Engineer: The target is conjugal transfer protein TraB from Chryseobacterium polytrichastri: MTSKKMRKTNKENIRKYETLFLDNRYPSGRNGKVVYIRPEYHERLLRIVQMTREEKTTLYSYIDNIFEHHFKEFGIDITDFFNERNKPIL

The starting minibinder is: GRIFLGKFKNLEAQIALEKITFNLVEILRYVRETGEFDEEAYERTLQAYRDAKAKYGDDDENAREGIEFLKEEIKSYGEEIRRALEEARRRAAQ

The predicted pose of the binder on its target:
């Protein structure tokens, strides 16, 4: 019977997470919008921002950082995907 | 759940409104899990809303809209809490 190995905390990954998602980088926008998300994700996001009081992270900032990370990660792939489908007829 | 995606000029206001929403979510969760209504926490949450509206309601357009959005969320959570309590009473009567 093999012993269960405890997972070690990776401080470099925690610092990467903080830099990517907890920073308040963007200026105020006009005309906010309402979105609906899964209740469990809403609760998770609310808990995260409550625990980041020192960083003063907000739902707006955290969600915006998620979008930025997604588009930086897949931006080229998204472009390639749609360019392949949008070929000229002529 | 619904989220108002507008960045406030004053981050303290945005943090305060998000805490109010979190408290409503936790009160509702407590009713659903235990059948108990934490009335004191609910009244503190309503007072926090009134205080936030008075203090931040005119800071900027997104803060004004966020306050109005939260007003509607309080009504919605109030209805959900009432329904959760009725469900808990029905289960206890069986």
């Amino acid at each position: 019977m093999t012993s269960k190995k405890m997972r070690k905390t990776n401080k470099e990954n925690i610092r990467k997470y903080e830099t990517l998602f907890l920073d308040n980088r963007y200026p105020s926008g006009r005309n906010g919008k309402v979105v609906y998300i899964r209740p469990e994700y809403h609760e998770r996001l609310l808990r995260i921002v409550q625990m980041t009081r020192e960083e003063k992270t907000t739902l707006y900032s955290y969600i915006d950082n998620i979008f930025e990370h997604h588009f930086k990660e897949f931006g080229i792939d998204i472009t390639d995907f749609f360019n392949e489908r949008n070929k000229p007829i002529l | 759940g619904r989220i108002f995606l507008g960045k406030f000029k004053n981050l303290e206001a945005q943090i305060a409104l998000e805490k109010i929403t979190f408290n409503l979510v936790e009160i509702l969760r407590y009713v659903r899990e235990t059948g108990e209504f934490d009335e004191e926490a609910y009244e503190r949450t309503l007072q926090a809303y009134r205080d936030a509206k008075a203090k931040y309601g005119d800071d900027d357009e997104n803060a004004r809209e966020g306050i109005e959005f939260l007003k509607e969320e309080i009504k919605s959570y109030g209805e959900e809490i009432r329904r959760a309590l009725e469900e808990a009473r029905r289960r206890a009567a069986q």

Analyst: Every structure here, and every verdict on whether a mutation strengthens, weakens or maintains binding, is computed rather than measured.

Engineer: What does R2E/R29Y do to the binder?

Analyst: It comes out far behind in the prediction. Binder R2, on the first strand, lies against target V34 and Y36, while R29 in helix 1 forms a salt bridge with target E43. The mutations reverse one charge and remove the other. No reliable complex emerges, and either could be responsible. The starting design remains the baseline.

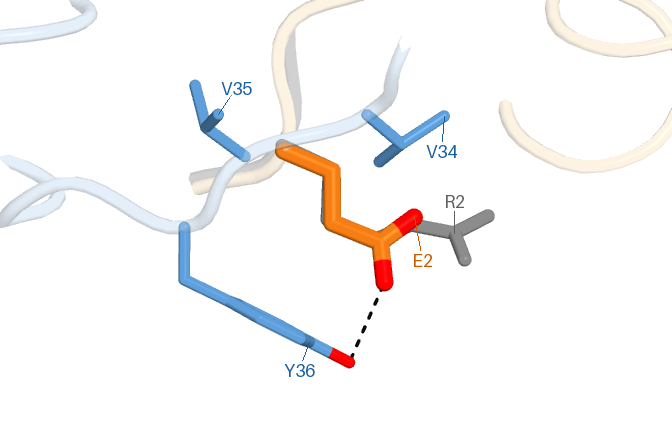
R2E beside target V34, V35 and Y36, with the old side chain gray, the new one orange and target residues blue. Only one of the repeated predictions is pictured each time, with dashes for its possible hydrogen bonds; a bond that most other predictions lack is treated as absent in the text.

Engineer: How about V25E, in helix 1?

Analyst: That falls behind. The valine rests against target E43, so a glutamate would plausibly be repelled, though the variant's placement is too uncertain to show it.

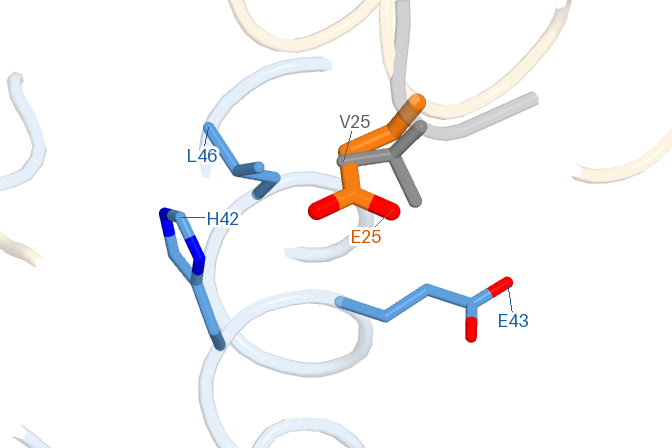
V25E with target H42, E43 and L46.

Engineer: And F22M/E61H?

Analyst: The prediction is roughly level, so the baseline stays. In helix 1, F22 touches target L46, R47 and Q50; methionine keeps only L46. Binder T21 also loses target L46, and binder E26 its salt bridge to target R47. In helix 3, however, H61 hydrogen-bonds to target N31, which E61 only grazes, and binder N62 gains a bond to the target's R30 backbone. Gains and losses may cancel.

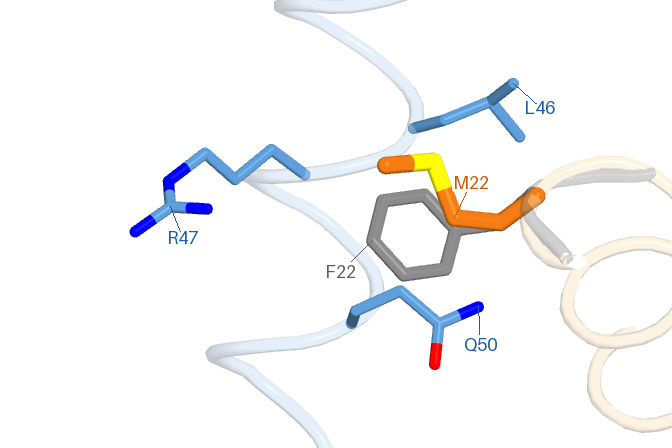
F22M with target L46, R47 and Q50.

Engineer: Where does E18W/F69L land?

Analyst: Far behind, without a dependable binding arrangement. E18 in helix 1 fits against target T58 and L59 and hydrogen-bonds to the L59 backbone; F69 in helix 3 covers target V34. Bulky tryptophan probably cannot reproduce that bond, and leucine offers less surface, but this step doesn't separate the effects.

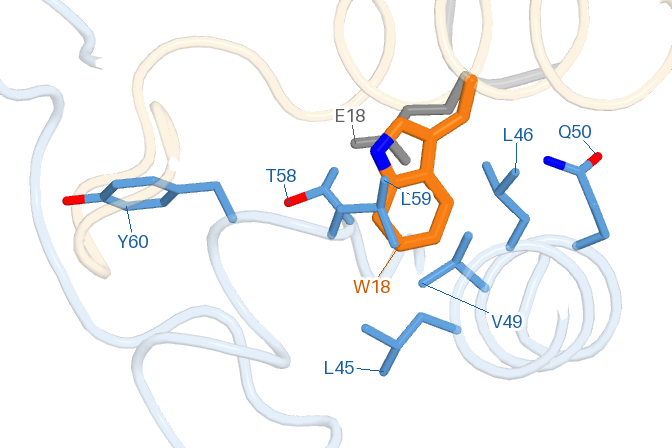
E18W overlaid on the earlier design's pose, near target L46, T58 and L59.

Engineer: What happens with G1R/R29K?

Analyst: It comes out ahead and becomes the baseline. R1 keeps glycine's backbone hydrogen bond to target I37 and adds a side chain that lies against target P39 and H42. K29 preserves the salt bridge to target E43, with less packing. Elsewhere, binder I15 reaches target R53, and N62 bonds to the target's R30 backbone. The added surface at the strand's tip may help, though neither mutation is tested alone.

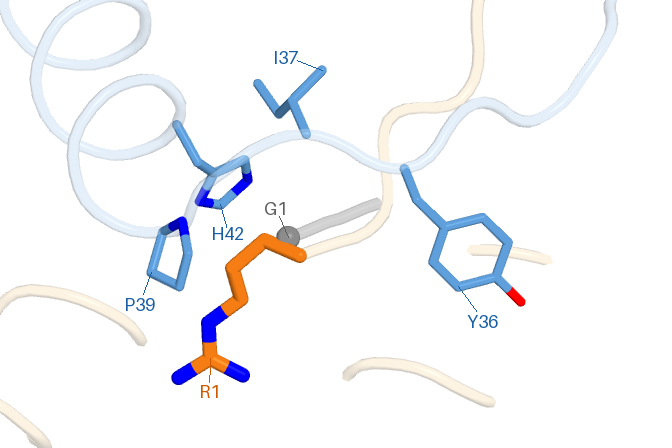
G1R with target Y36, I37, P39 and H42.

Engineer: How does L5D/I15V compare with that baseline?

Analyst: It trails by a wide margin. On the strand, L5 pairs its backbone with target K33 and sets its side chain against target V35 and I63. I15 in helix 1 touches target R53 and K56. The new contacts are unresolved, but burying aspartate among hydrophobic residues is likely costly, and the shorter valine may add to the loss.

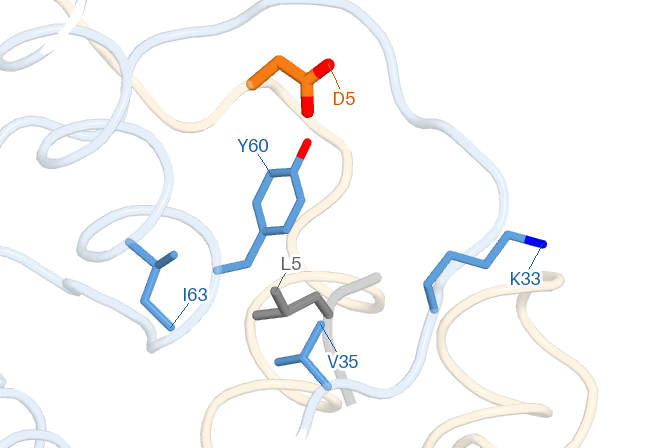
L5D overlaid on the earlier design's pose, with target K33, V35, Y60 and I63.

Engineer: What about E12Q/Y77E?

Analyst: This also finishes far behind, with no trustworthy complex. Neutral glutamine cannot keep the salt bridge from E12, in helix 1, to target K56. Y77 in helix 3 only brushes target H42, although replacing it could disturb the binder's own fold. The contacts don't settle the cause.

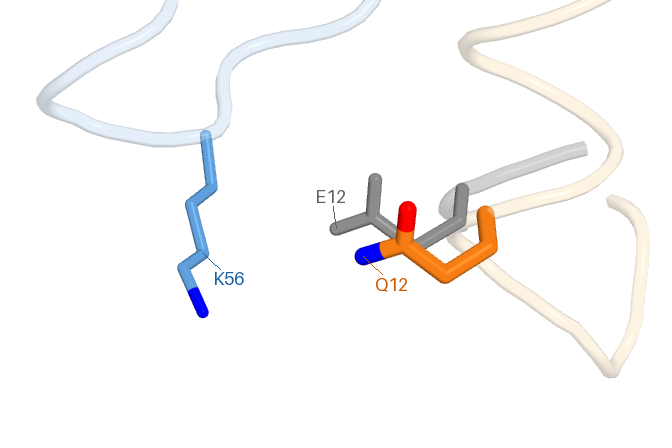
E12Q with target K56.

Engineer: And E18M by itself?

Analyst: The prediction puts it far behind and cannot place it reliably. Methionine has similar reach but lacks the carboxylate, which suggests that glutamate's hydrogen bond to the target's L59 backbone matters beyond simply filling space.

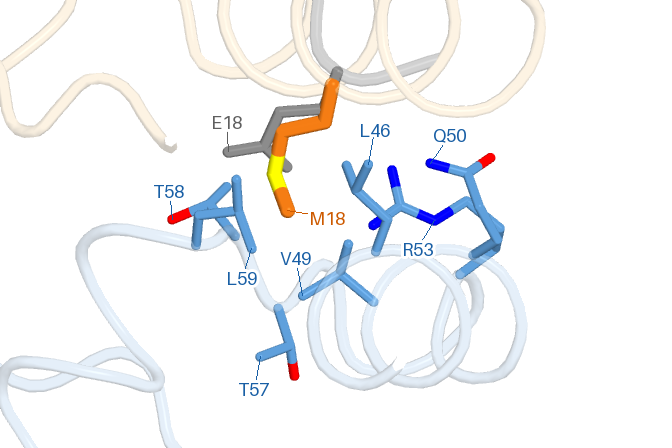
E18M overlaid on the earlier design's pose, near target Q50, T58 and L59.

Engineer: What does R1N/E18Q give?

Analyst: Another design far behind, its position on the target unclear. Asparagine has less reach than arginine toward target P39 and H42. Glutamine retains glutamate's shape beside target T58 and L59, but is a weaker, neutral hydrogen-bond acceptor. Charge may therefore matter at binder position 18, though R1N clouds that reading.

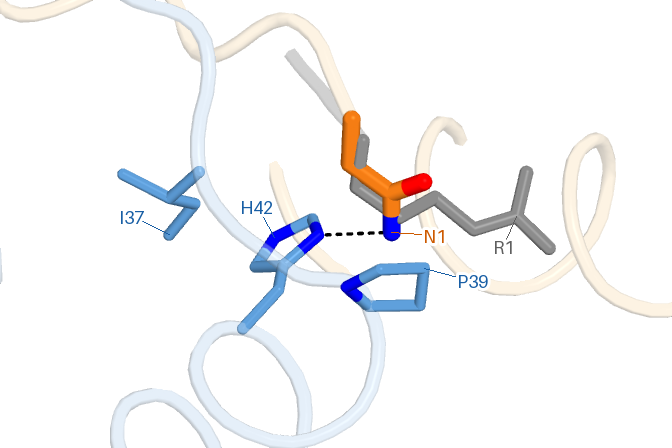
R1N with target I37, P39 and H42.

Engineer: How does Q14E/V25Q fare, both in helix 1?

Analyst: It lands well behind, and no convincing interface forms. In the baseline, Q14 leans on target T58, and V25 now sits just within reach of target H42, E43 and L46. Either the added charge or the longer polar side chain might fit poorly; such modest contacts don't explain the size of the drop.

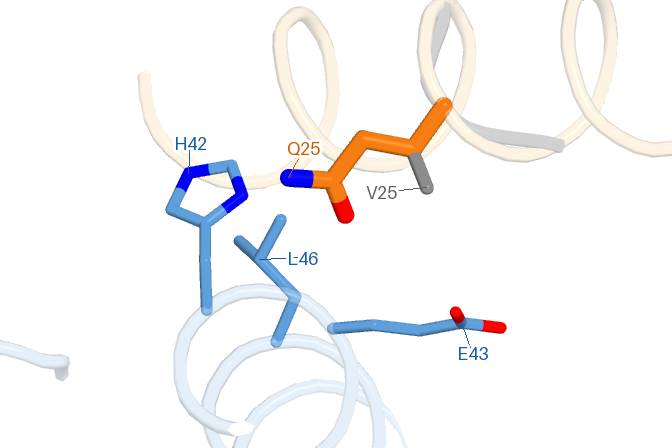
V25Q overlaid on the earlier design's pose, with target H42, E43 and L46.

Engineer: And G6P/F22T?

Analyst: Far behind in the prediction, with no settled placement. Loop residue G6 skims target G32 and Y60, and proline would restrict its backbone. Threonine is probably too small to span target L46, R47 and Q50 as F22 does. Both could contribute.

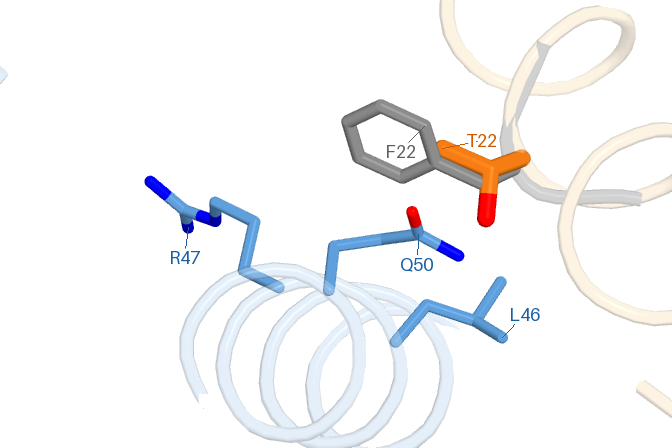
F22T with target L46, R47 and Q50.

Engineer: What comes of L5G?

Analyst: It drops far behind, leaving the complex uncertain. Glycine could still pair with the target's K33 backbone, but it offers nothing to target V35 and I63 and makes the strand more flexible. Together with the L5D step, this points to a need for hydrophobic bulk here.

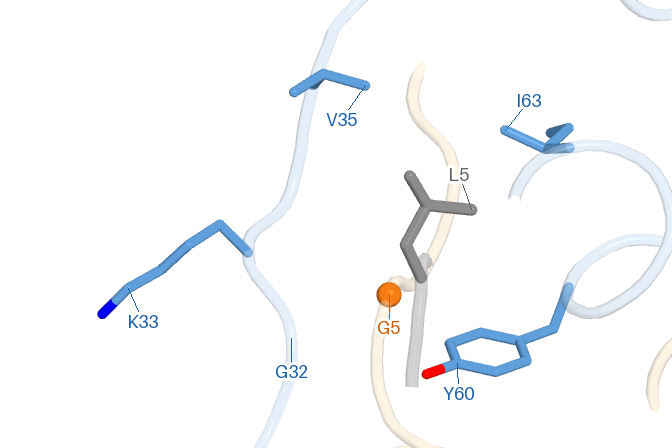
L5G with target K33, V35, Y60 and I63.

Engineer: Where does K7Q/E61R come out?

Analyst: Ahead, and both mutations carry forward. Loop residue K7 lies against target Y26 and Y60. Q7 touches target R25, P27 and Y60, and hydrogen-bonds to T58 and the R25 backbone. R61 contacts and hydrogen-bonds to target N31, where E61 has no lasting partner. These polar links may outweigh the packing lost between binder I15 and target R53, and between binder T21 and target L46.

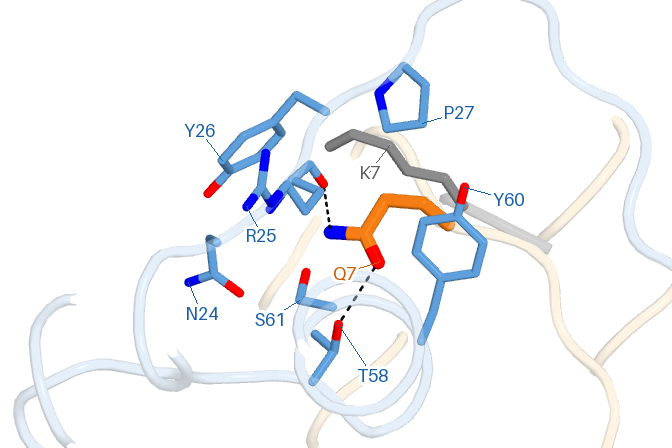
K7Q with target R25, Y26, P27, T58 and Y60.

Engineer: What about I15Q?

Analyst: It moves ahead in the prediction and is the new baseline. Isoleucine rests on target K56, whereas glutamine lies along target R53, hydrogen-bonding through both side chain and backbone. An amide seems well suited to the available backbone of this target segment. Binder L11 now meets target K56, and T21 regains target L46. The salt bridge from binder E12 to target K56 disappears, so it looks dispensable here.

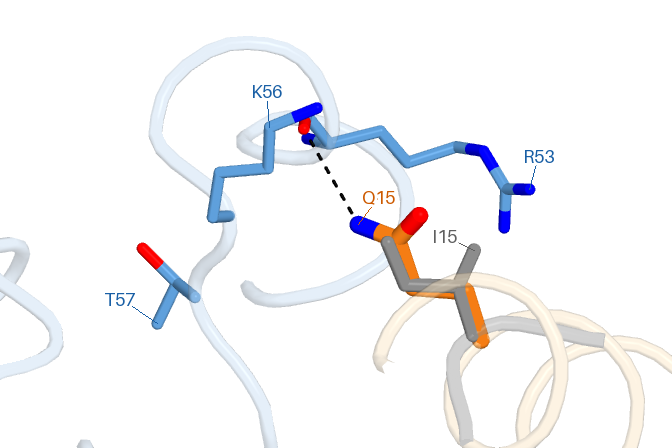
I15Q with target R53, K56 and T57.

Engineer: How does I3D/Q14S do?

Analyst: It falls a long way behind, with no credible arrangement. I3 pairs with the target's V35 backbone and nestles among target V35, I37 and H42. Aspartate would bring charge into that largely nonpolar patch and is a poor strand former. That is a plausible cause, but shortening Q14 could also cost its contact with target T58.

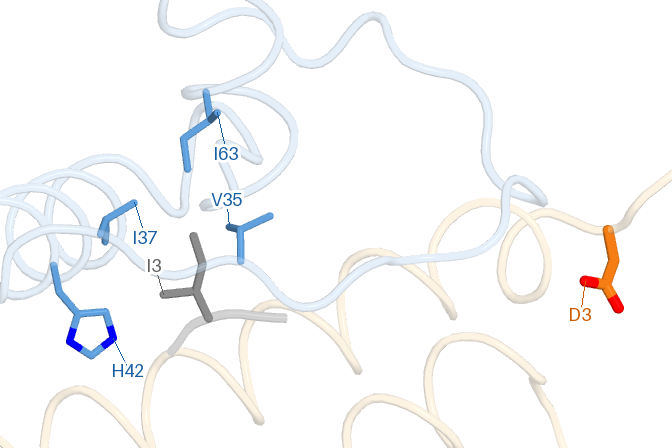
I3D overlaid on the earlier design's pose, with target V35, I37, H42 and I63.

Engineer: And L11V/T21L, in helix 1?

Analyst: The pair comes out ahead and is kept. V11 retains leucine's contact with target K56 and adds Y26. L21 reaches target H42 as well as the L46 that threonine touches. Binder R2 also gains a backbone hydrogen bond to target H42, I3 meets target L59, and Q15 bonds to the target's T57 backbone. A closer overall fit seems likely, with neither mutation's share isolated.

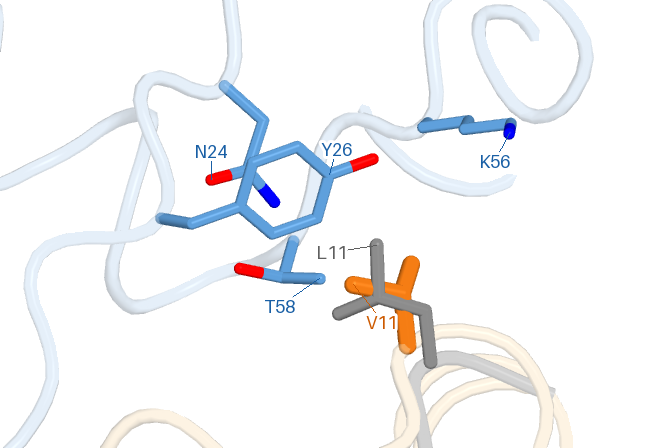
L11V with target N24, Y26, K56 and T58.

Engineer: Which design is best overall?

Analyst: That one, predicted to be far ahead of the start. It carries G1R/K7Q/L11V/I15Q/T21L/R29K/E61R: RRIFLGQFKNVEAQQALEKILFNLVEILKYVRETGEFDEEAYERTLQAYRDAKAKYGDDDRNAREGIEFLKEEIKSYGEEIRRALEEARRRAAQ

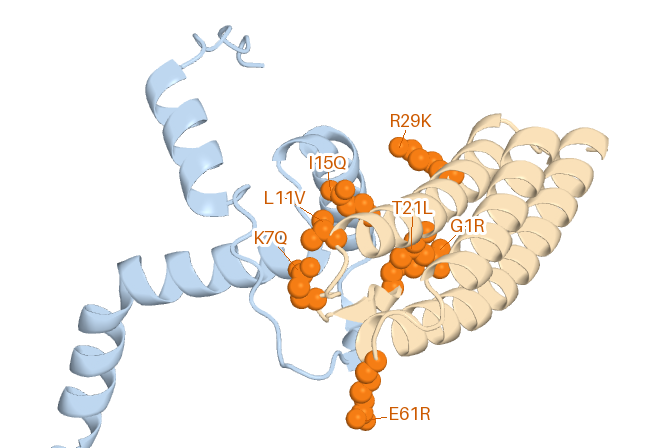
The final complex, with the target pale blue, the binder pale orange and side chains that differ from the start as orange spheres.

Engineer: So what does this target want from a binder?

Analyst: The predictions favor a strand paired with target K33, V35 and I37, with hydrophobic binder I3 and L5 covering the patch around target V35, I37, L59 and I63. In helix 1, they favor glutamate at 18 against the target's L59 backbone, and sizeable nonpolar residues at 21 and 22 over target L46.

Around that core, glutamine at 15 is the one gain isolated by a single mutation. Paired steps support arginine at 1 and 61, glutamine at 7, valine at 11 and a positive residue at 29 facing target E43. The predictions argue against losing the side chain at 5, replacing E18 or placing an acid at 25. Less directly, they disfavor acids at strand positions 2, 3 and 5, and proline at 6 combined with a small residue at 22.